User: How does a small helical binder hold a surface that mixes hydrophobic side chains with charges and exposed backbone? Burying the former is favorable, but polar groups need new partners when they lose water. The target is a bacterial CoA-binding domain protein, and the minibinder has 66 residues.

Target: MKNEKVVILGASDKSDRYSYKAMKMLEENGHEVILVHPTLESVEGKKVLHSLSDVKDSVDTLTMYVNPKISSTMKNEIVALRPKRVILNPGTENSELESVLKKAGISCEHACTLVLLTTDQF

Starting binder: SDEDERFIERFIRRLEDEFRGRAPEIYLRSDVDHLRSGMRRRRGKRREQERLFRKMRDIFRDMDPQ

Here is the predicted structure of the unmutated complex.
């Protein structure tokens, strides 16, 4: 019922990508979406932030769409962001990151964001 | 009711049977639990439950790597 502020790490302007589909479905469900990608400037008129450190507001959910090589370089930024939870979508599994999040007291779950939204479990 | 639960569990078993060995076990376990919960919230509404199953199956088919 309550709308969340959601960060998509690994935003895409390609409509066949899961992160793009997640952006669309999150917005259709009334959530505020913040897009993060190192070089992409915009998606459908929405500004894309180039770093997690550019996110100014409190974050309810960080949903991960980057491979573990990339997310391993971002552990400190993810902890500094302090989302209420992190979702690791299929293909983004990173046990090193999971360990860091657990130690920092940040909730982490393995789930497909599209499944959570489709089943009303988000 | 028991009839509602049996109906829901038939769809769950169908999904599990189709995707066991094809989807990562941690997602098969977690996403199936979410489907079960979503169907329980739709008790007595079989069209809605069936629609939810079809959407879930489509998502899982898109997950399946070549």
């Amino acid at each position: 019922m309550k709308n969340e502020k959601v960060v998509i790490l690994g935003a895409s302007d390609k409509s066949d990508r899961y992160s793009y589909k997640a952006m669309k479905m999150l917005e259709e469900n009334g959530h505020e979406v913040i897009l993060v990608h190192p070089t992409l400037e915009s998606v459908e008129g929405k500004k894309v932030l180039h770093s997690l450190s550019d996110v100014k507001d409190s974050v309810d959910t960080l949903t991960m769409y980057v491979n573990p090589k990339i997310s391993s370089t971002m552990k400190n930024e993810i902890v500094a962001l302090r989302p209420k939870r992190v979702i690791l979508n299929p293909g983004t599994e990173n046990s090193e990151l999971e360990s860091v999040l657990k130690k920092a007291g940040i909730s982490c779950e393995h789930a497909c964001t599209l499944v959570l939204l489709t089943t009303d479990q988000f | 009711s028991d009839e509602d639960e049996r109906f829901i569990e038939r769809f769950i078993r169908r999904l599990e049977d189709e995707f066991r060995g094809r989807a990562p076990e941690i997602y098969l376990r977690s996403d199936v639990d979410h489907l079960r919960s979503g169907m329980r919230r739709r008790r007595g509404k079989r069209r809605e439950q069936e629609r939810l199953f079809r959407k879930m199956r489509d998502i899982f088919r898109d997950m399946d790597p070549q």

Expert: It has to match both shape and polarity. Every structure and outcome here is computed, so experiments might show something different. Each design is compared with the parent, the best design so far.

User: Which way does binding move with S30Q and F60L?

Expert: Predicted binding stays about level, so the start remains the parent. Glutamine lengthens a polar side chain in binder helix 2, and leucine replaces a ring in helix 3. Neither design docks reliably enough to compare contacts.

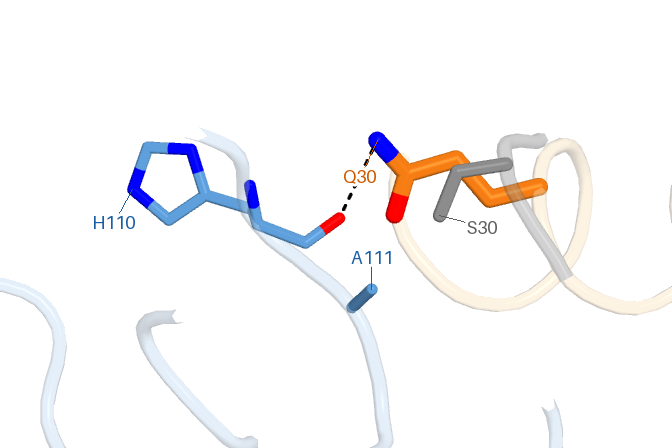
S30Q near target His110 and Ala111, with the old side chain gray, the new one orange and target residues blue. Here and below, any dashes link polar atoms that lie close in one sampled model; the discussion ignores those that don't recur across predictions.

User: Is S37E worth synthesizing for tighter binding?

Expert: Probably not; modelled binding looks unchanged. The replacement adds a negative charge to binder helix 2, and the binder's placement stays uncertain.

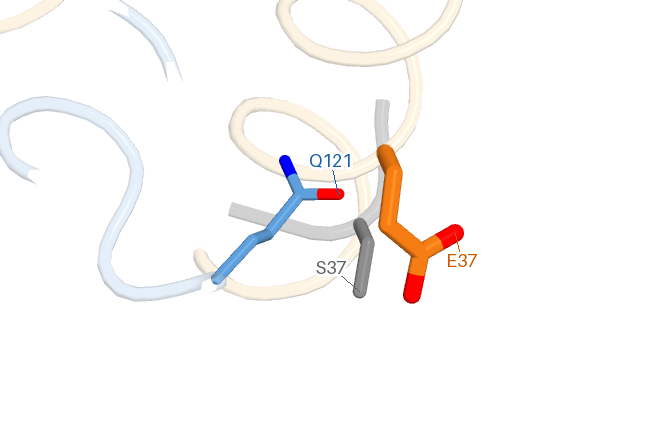
S37E beside target Gln121.

User: Are I59R and F60I tolerated without loss of affinity?

Expert: No, predicted affinity falls. Binder helix 3 trades a hydrophobic residue for a charged one and loses an aromatic ring. Either could disturb packing, though there are no dependable contacts to check.

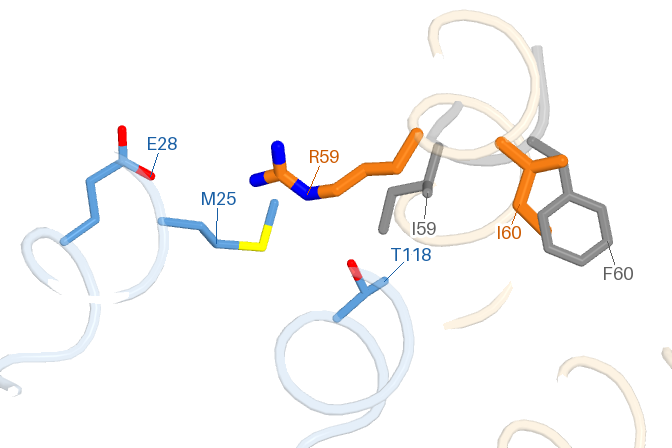
I59R and F60I near target Met25, Glu28 and Thr118, with the old binder overlaid on the new pose.

User: Would Y27L with D62L make a stronger or weaker candidate?

Expert: Weaker, the predictions suggest. Leucine can supply neither the hydroxyl of binder Tyr27 in helix 2 nor the charge of Asp62 in helix 3. With docking unresolved, the cause is unclear.

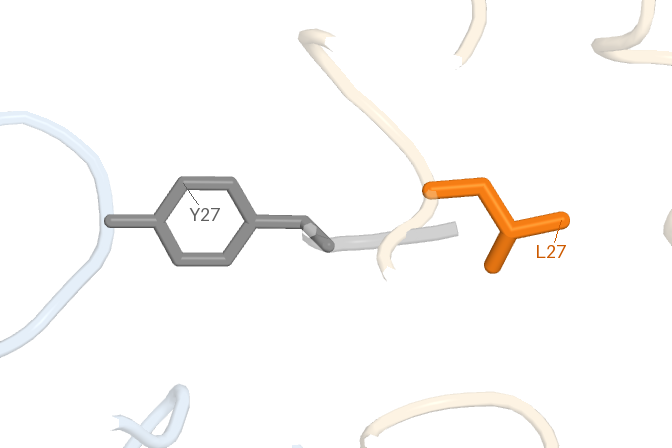
Y27L, with the old binder overlaid on the new pose and no target residue close enough to draw.

User: What does M56R do to binding?

Expert: Computed binding deteriorates. Arginine puts a charge in place of hydrophobic Met56 in binder helix 3. That would be costly if the position is buried, but this is an inference without a settled pose.

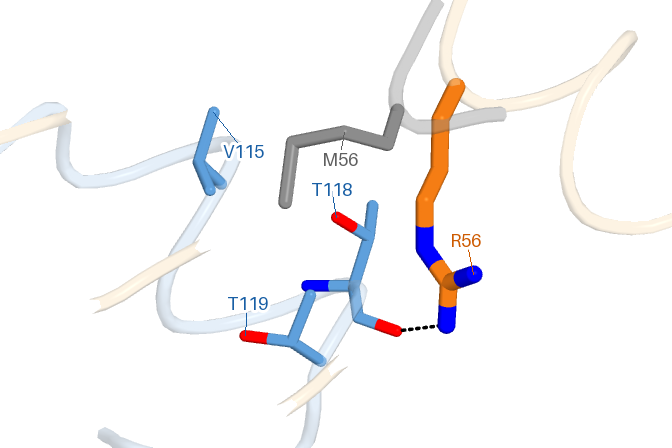
M56R near target Val115, Thr118 and Thr119.

User: Is Y27N with H34S worth making?

Expert: No, it is expected to bind worse. Two rings in binder helix 2 become small polar groups, possibly giving up packing surface. No trustworthy pose shows which matters.

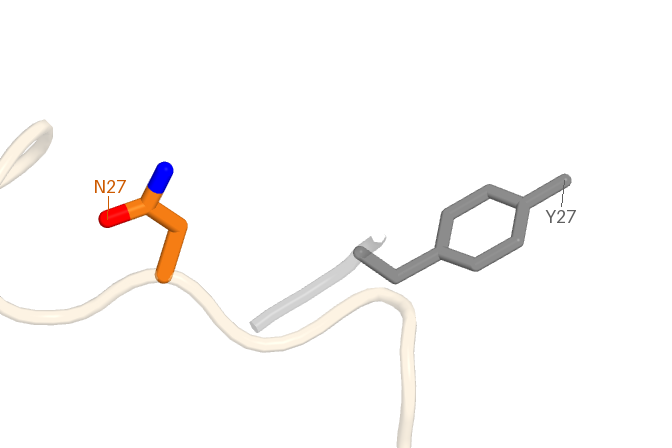
Y27N, with the old binder superposed on the new pose and no target residue in drawing range.

User: Does affinity survive Y27E with M56R?

Expert: No, some predicted affinity is lost. Binder helices 2 and 3 each gain a charge, and placement remains uncertain. M56R is already unfavorable alone, so this says little about Glu27.

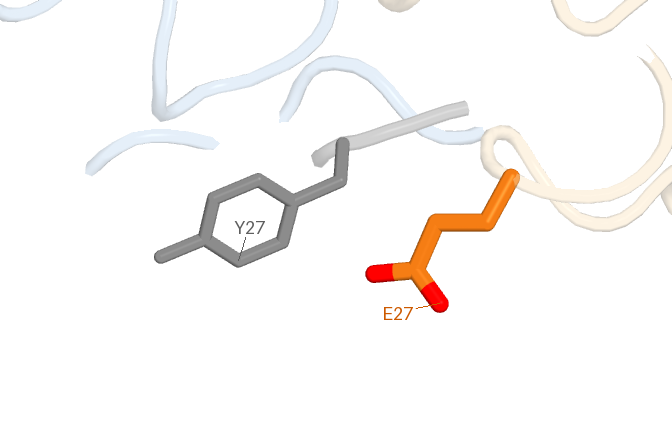
Y27E, with the old binder laid over the new pose and no target residue near enough to show.

User: Is R41H with L52S a stronger or weaker candidate?

Expert: Weaker, as modelled. Binder helix 2 loses a long cationic side chain and helix 3 a hydrophobic one. The complex is too uncertain to assign blame.

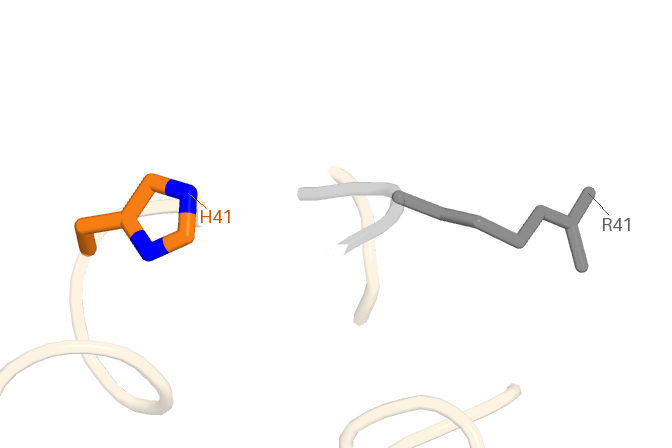
R41H, with the old binder overlaid on the new pose and no target residue nearby to draw.

User: In which direction do Y27T and G38K take binding?

Expert: Predicted binding declines, leaving the start as the parent. In binder helix 2, a ring becomes a short branched side chain and glycine becomes a long charged one. No reliable contacts explain the decline.

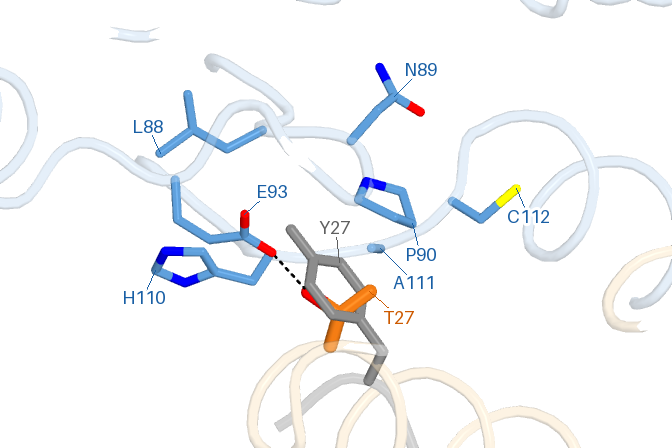
Y27T among target residues including Leu88, Asn89, Pro90 and His110.

User: Would F11L with D64Y merit synthesis?

Expert: Yes, likely: predicted binding is far better, and this becomes the parent. The binder now has a defined placement. Its Leu11, in helix 1, makes no lasting target contact, while Tyr64, in a loop, only grazes target Pro90. Better internal packing or removal of an unfavorable charge might contribute, but these contacts hardly explain the gain, and neither replacement is isolated.

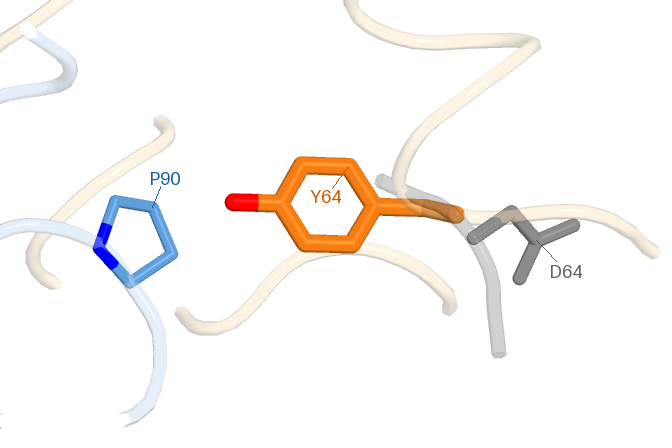
D64Y beside target Pro90.

User: Are H34Y and S37E tolerated?

Expert: Yes, and computed affinity even improves, so both join the parent. In binder helix 2, His34 rests against target Leu116 and Gln121. Tyr34 keeps that packing and adds a hydrogen bond to target Glu109 and a backbone hydrogen bond to Gln121, which binder Ser37 only brushes and Glu37 leans on.

Binder Arg41 also settles against target Gln121, while binder Leu35 and Phe60 lose contact with target Thr119 and Val115, respectively. Tyrosine's longer reach toward a carboxylate plausibly helps. Still, the neutral result for S37E alone comes from a different parent, so the credit stays with the pair.

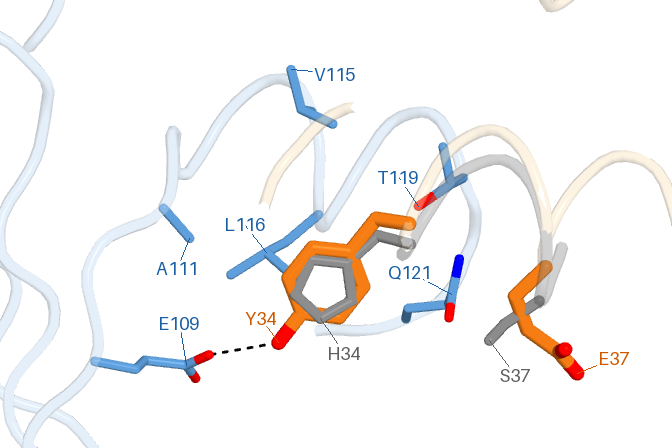
H34Y and S37E with target residues including Glu109, Leu116 and Gln121.

User: Would Y34F with M63V be stronger or weaker?

Expert: Far weaker, by prediction. Binder Phe34 adds packing against target Ala111 and Val115 but lacks the hydroxyl that bonds to Glu109. In helix 3, binder Val63 still meets target Tyr18 and Pro90, but loses Met63's contact with target Cys112 and its backbone hydrogen bond to Tyr18. Either replacement, or both, could be responsible.

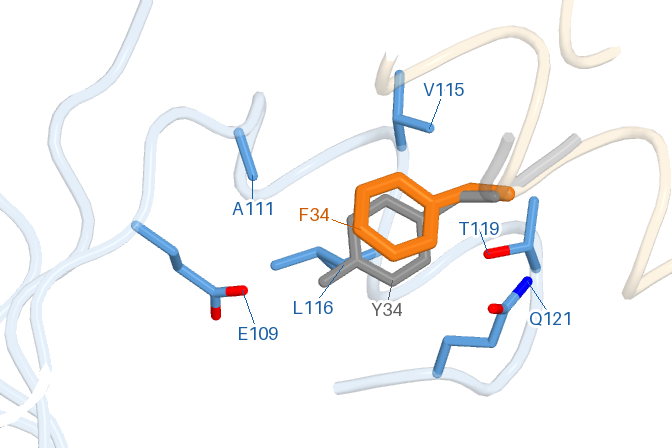
Y34F with target residues including Glu109, Ala111, Val115 and Leu116.

User: How does binding respond to R41G?

Expert: It worsens in the model. Binder Arg41 hydrogen-bonds to the backbone of target Asp120 and lies against Gln121; glycine does neither and may loosen helix 2. Binder Tyr34 also loses its backbone bond to target Gln121. New packing of binder Tyr34 and Leu35 against target Ala111 and Thr119, respectively, apparently fails to compensate.

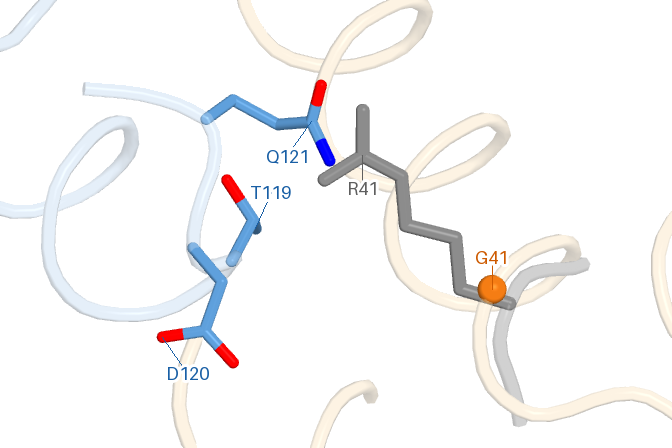
R41G near target Thr119, Asp120 and Gln121.

User: Is E37K with D62T worth synthesizing?

Expert: No, it is predicted to bind worse. Binder Asp62 forms a salt bridge with target Lys21 and a side-chain hydrogen bond to Tyr18. Neutral threonine loses both, though it touches Tyr18 and keeps the backbone bond. Binder Lys37 only skims target Gln121, which also loses its backbone bond with binder Tyr34 and its packing with Arg41. Both patches may contribute.

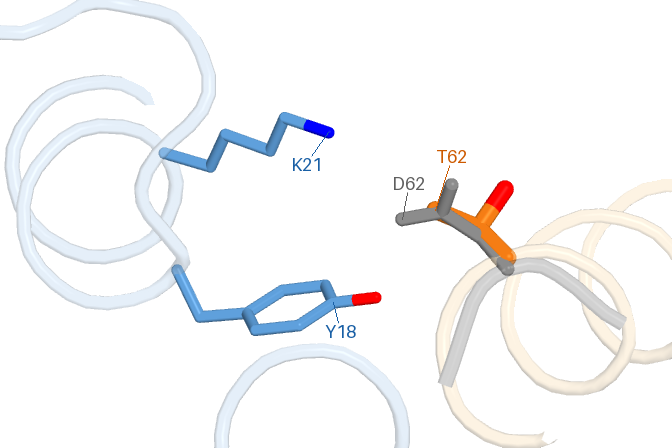
D62T beside target Tyr18 and Lys21.

User: Can the binder take P24K without losing affinity?

Expert: No, expected affinity drops. Binder Pro24, in a loop, scarcely reaches target Glu93, whereas Lys24 forms a salt bridge with it. However, binder Asp31 loses its hydrogen bond to the backbone of target Cys112. Proline's rigidity may position helix 2, and may be worth more than the added ion pair.

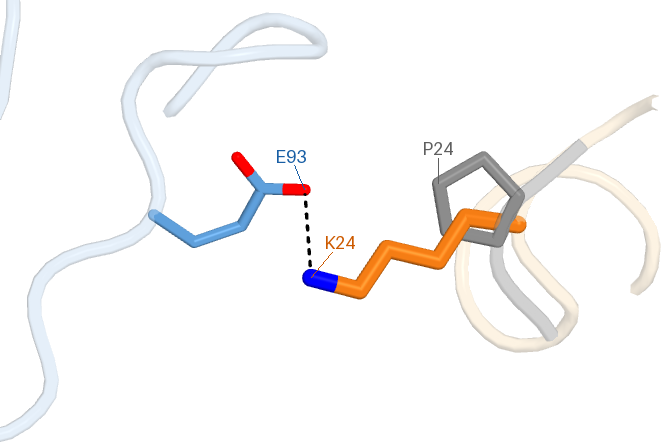
P24K beside target Glu93.

User: Do K55Y and I59P give a stronger or weaker candidate?

Expert: A much weaker one, as computed. In the parent's helix 3, Lys55 lies against target Thr118 and Ile59 against target Leu114; the variant no longer docks convincingly. Proline lacks the backbone NH that a helix needs, making it a likely culprit, although the bulky tyrosine cannot be excluded.

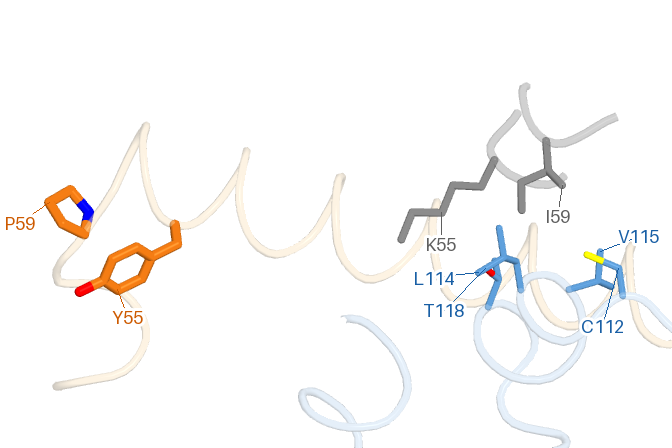
I59P and K55Y near target Cys112, Leu114, Val115 and Thr118, with the variant overlaid on the parent's pose.

User: Which way does M56V shift binding?

Expert: Predicted binding improves greatly, and the replacement is kept. Binder Met56 and Val56 both contact target Val115, while binder Asp31 gains packing against target Ala111 and Cys112. A compact hydrophobic side chain may let the helices seat more closely, which also fits the poorer result with long, charged arginine in the starting binder.

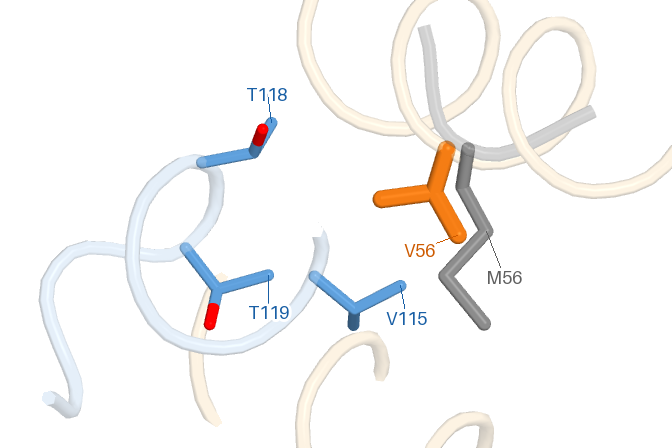
M56V near target Val115, Thr118 and Thr119.

User: Which design ranks highest overall?

Expert: The one carrying F11L, H34Y, S37E, M56V and D64Y. Its predicted binding is far better than the start's, and its interface is confidently modelled.

Final binder: SDEDERFIERLIRRLEDEFRGRAPEIYLRSDVDYLREGMRRRRGKRREQERLFRKVRDIFRDMYPQ

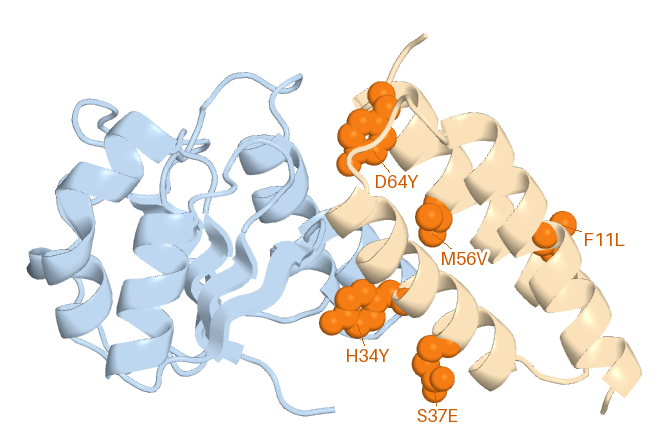
The whole final complex, with the target pale blue, the binder pale orange and side chains that differ from the start as orange spheres.

User: What does this target want from a binder?

Expert: The predictions favor hydrophobic packing bordered by well-placed polar groups. Binder Leu52, Lys55, Val56 and Ile59 cover the target helix bearing Leu114, Val115, Thr118 and Thr119, with the clearest evidence for compact valine at 56. Further along, long, flexible binder Met63 reaches target Tyr18, Pro90 and Cys112, and acidic binder Asp62 pairs with target Lys21.

On helix 2, they favor hydrogen-bonding side chains, often directed at the target backbone: binder Tyr27 to target Leu88 and Asn89, Ser30 to target His110, Asp31 to target Cys112, and Arg41 to target Asp120. Binder Tyr34 combines ring packing with a bond to target Glu109, and binder Arg42 forms a salt bridge with target Asp120. Many of these preferences rest on paired replacements or contacts alone.

The predictions disfavor arginine at binder position 56, glycine at 41, lysine in place of Pro24, and probably proline within helix 3. They also caution against gaining a salt bridge or extra packing at the expense of existing hydrogen bonds.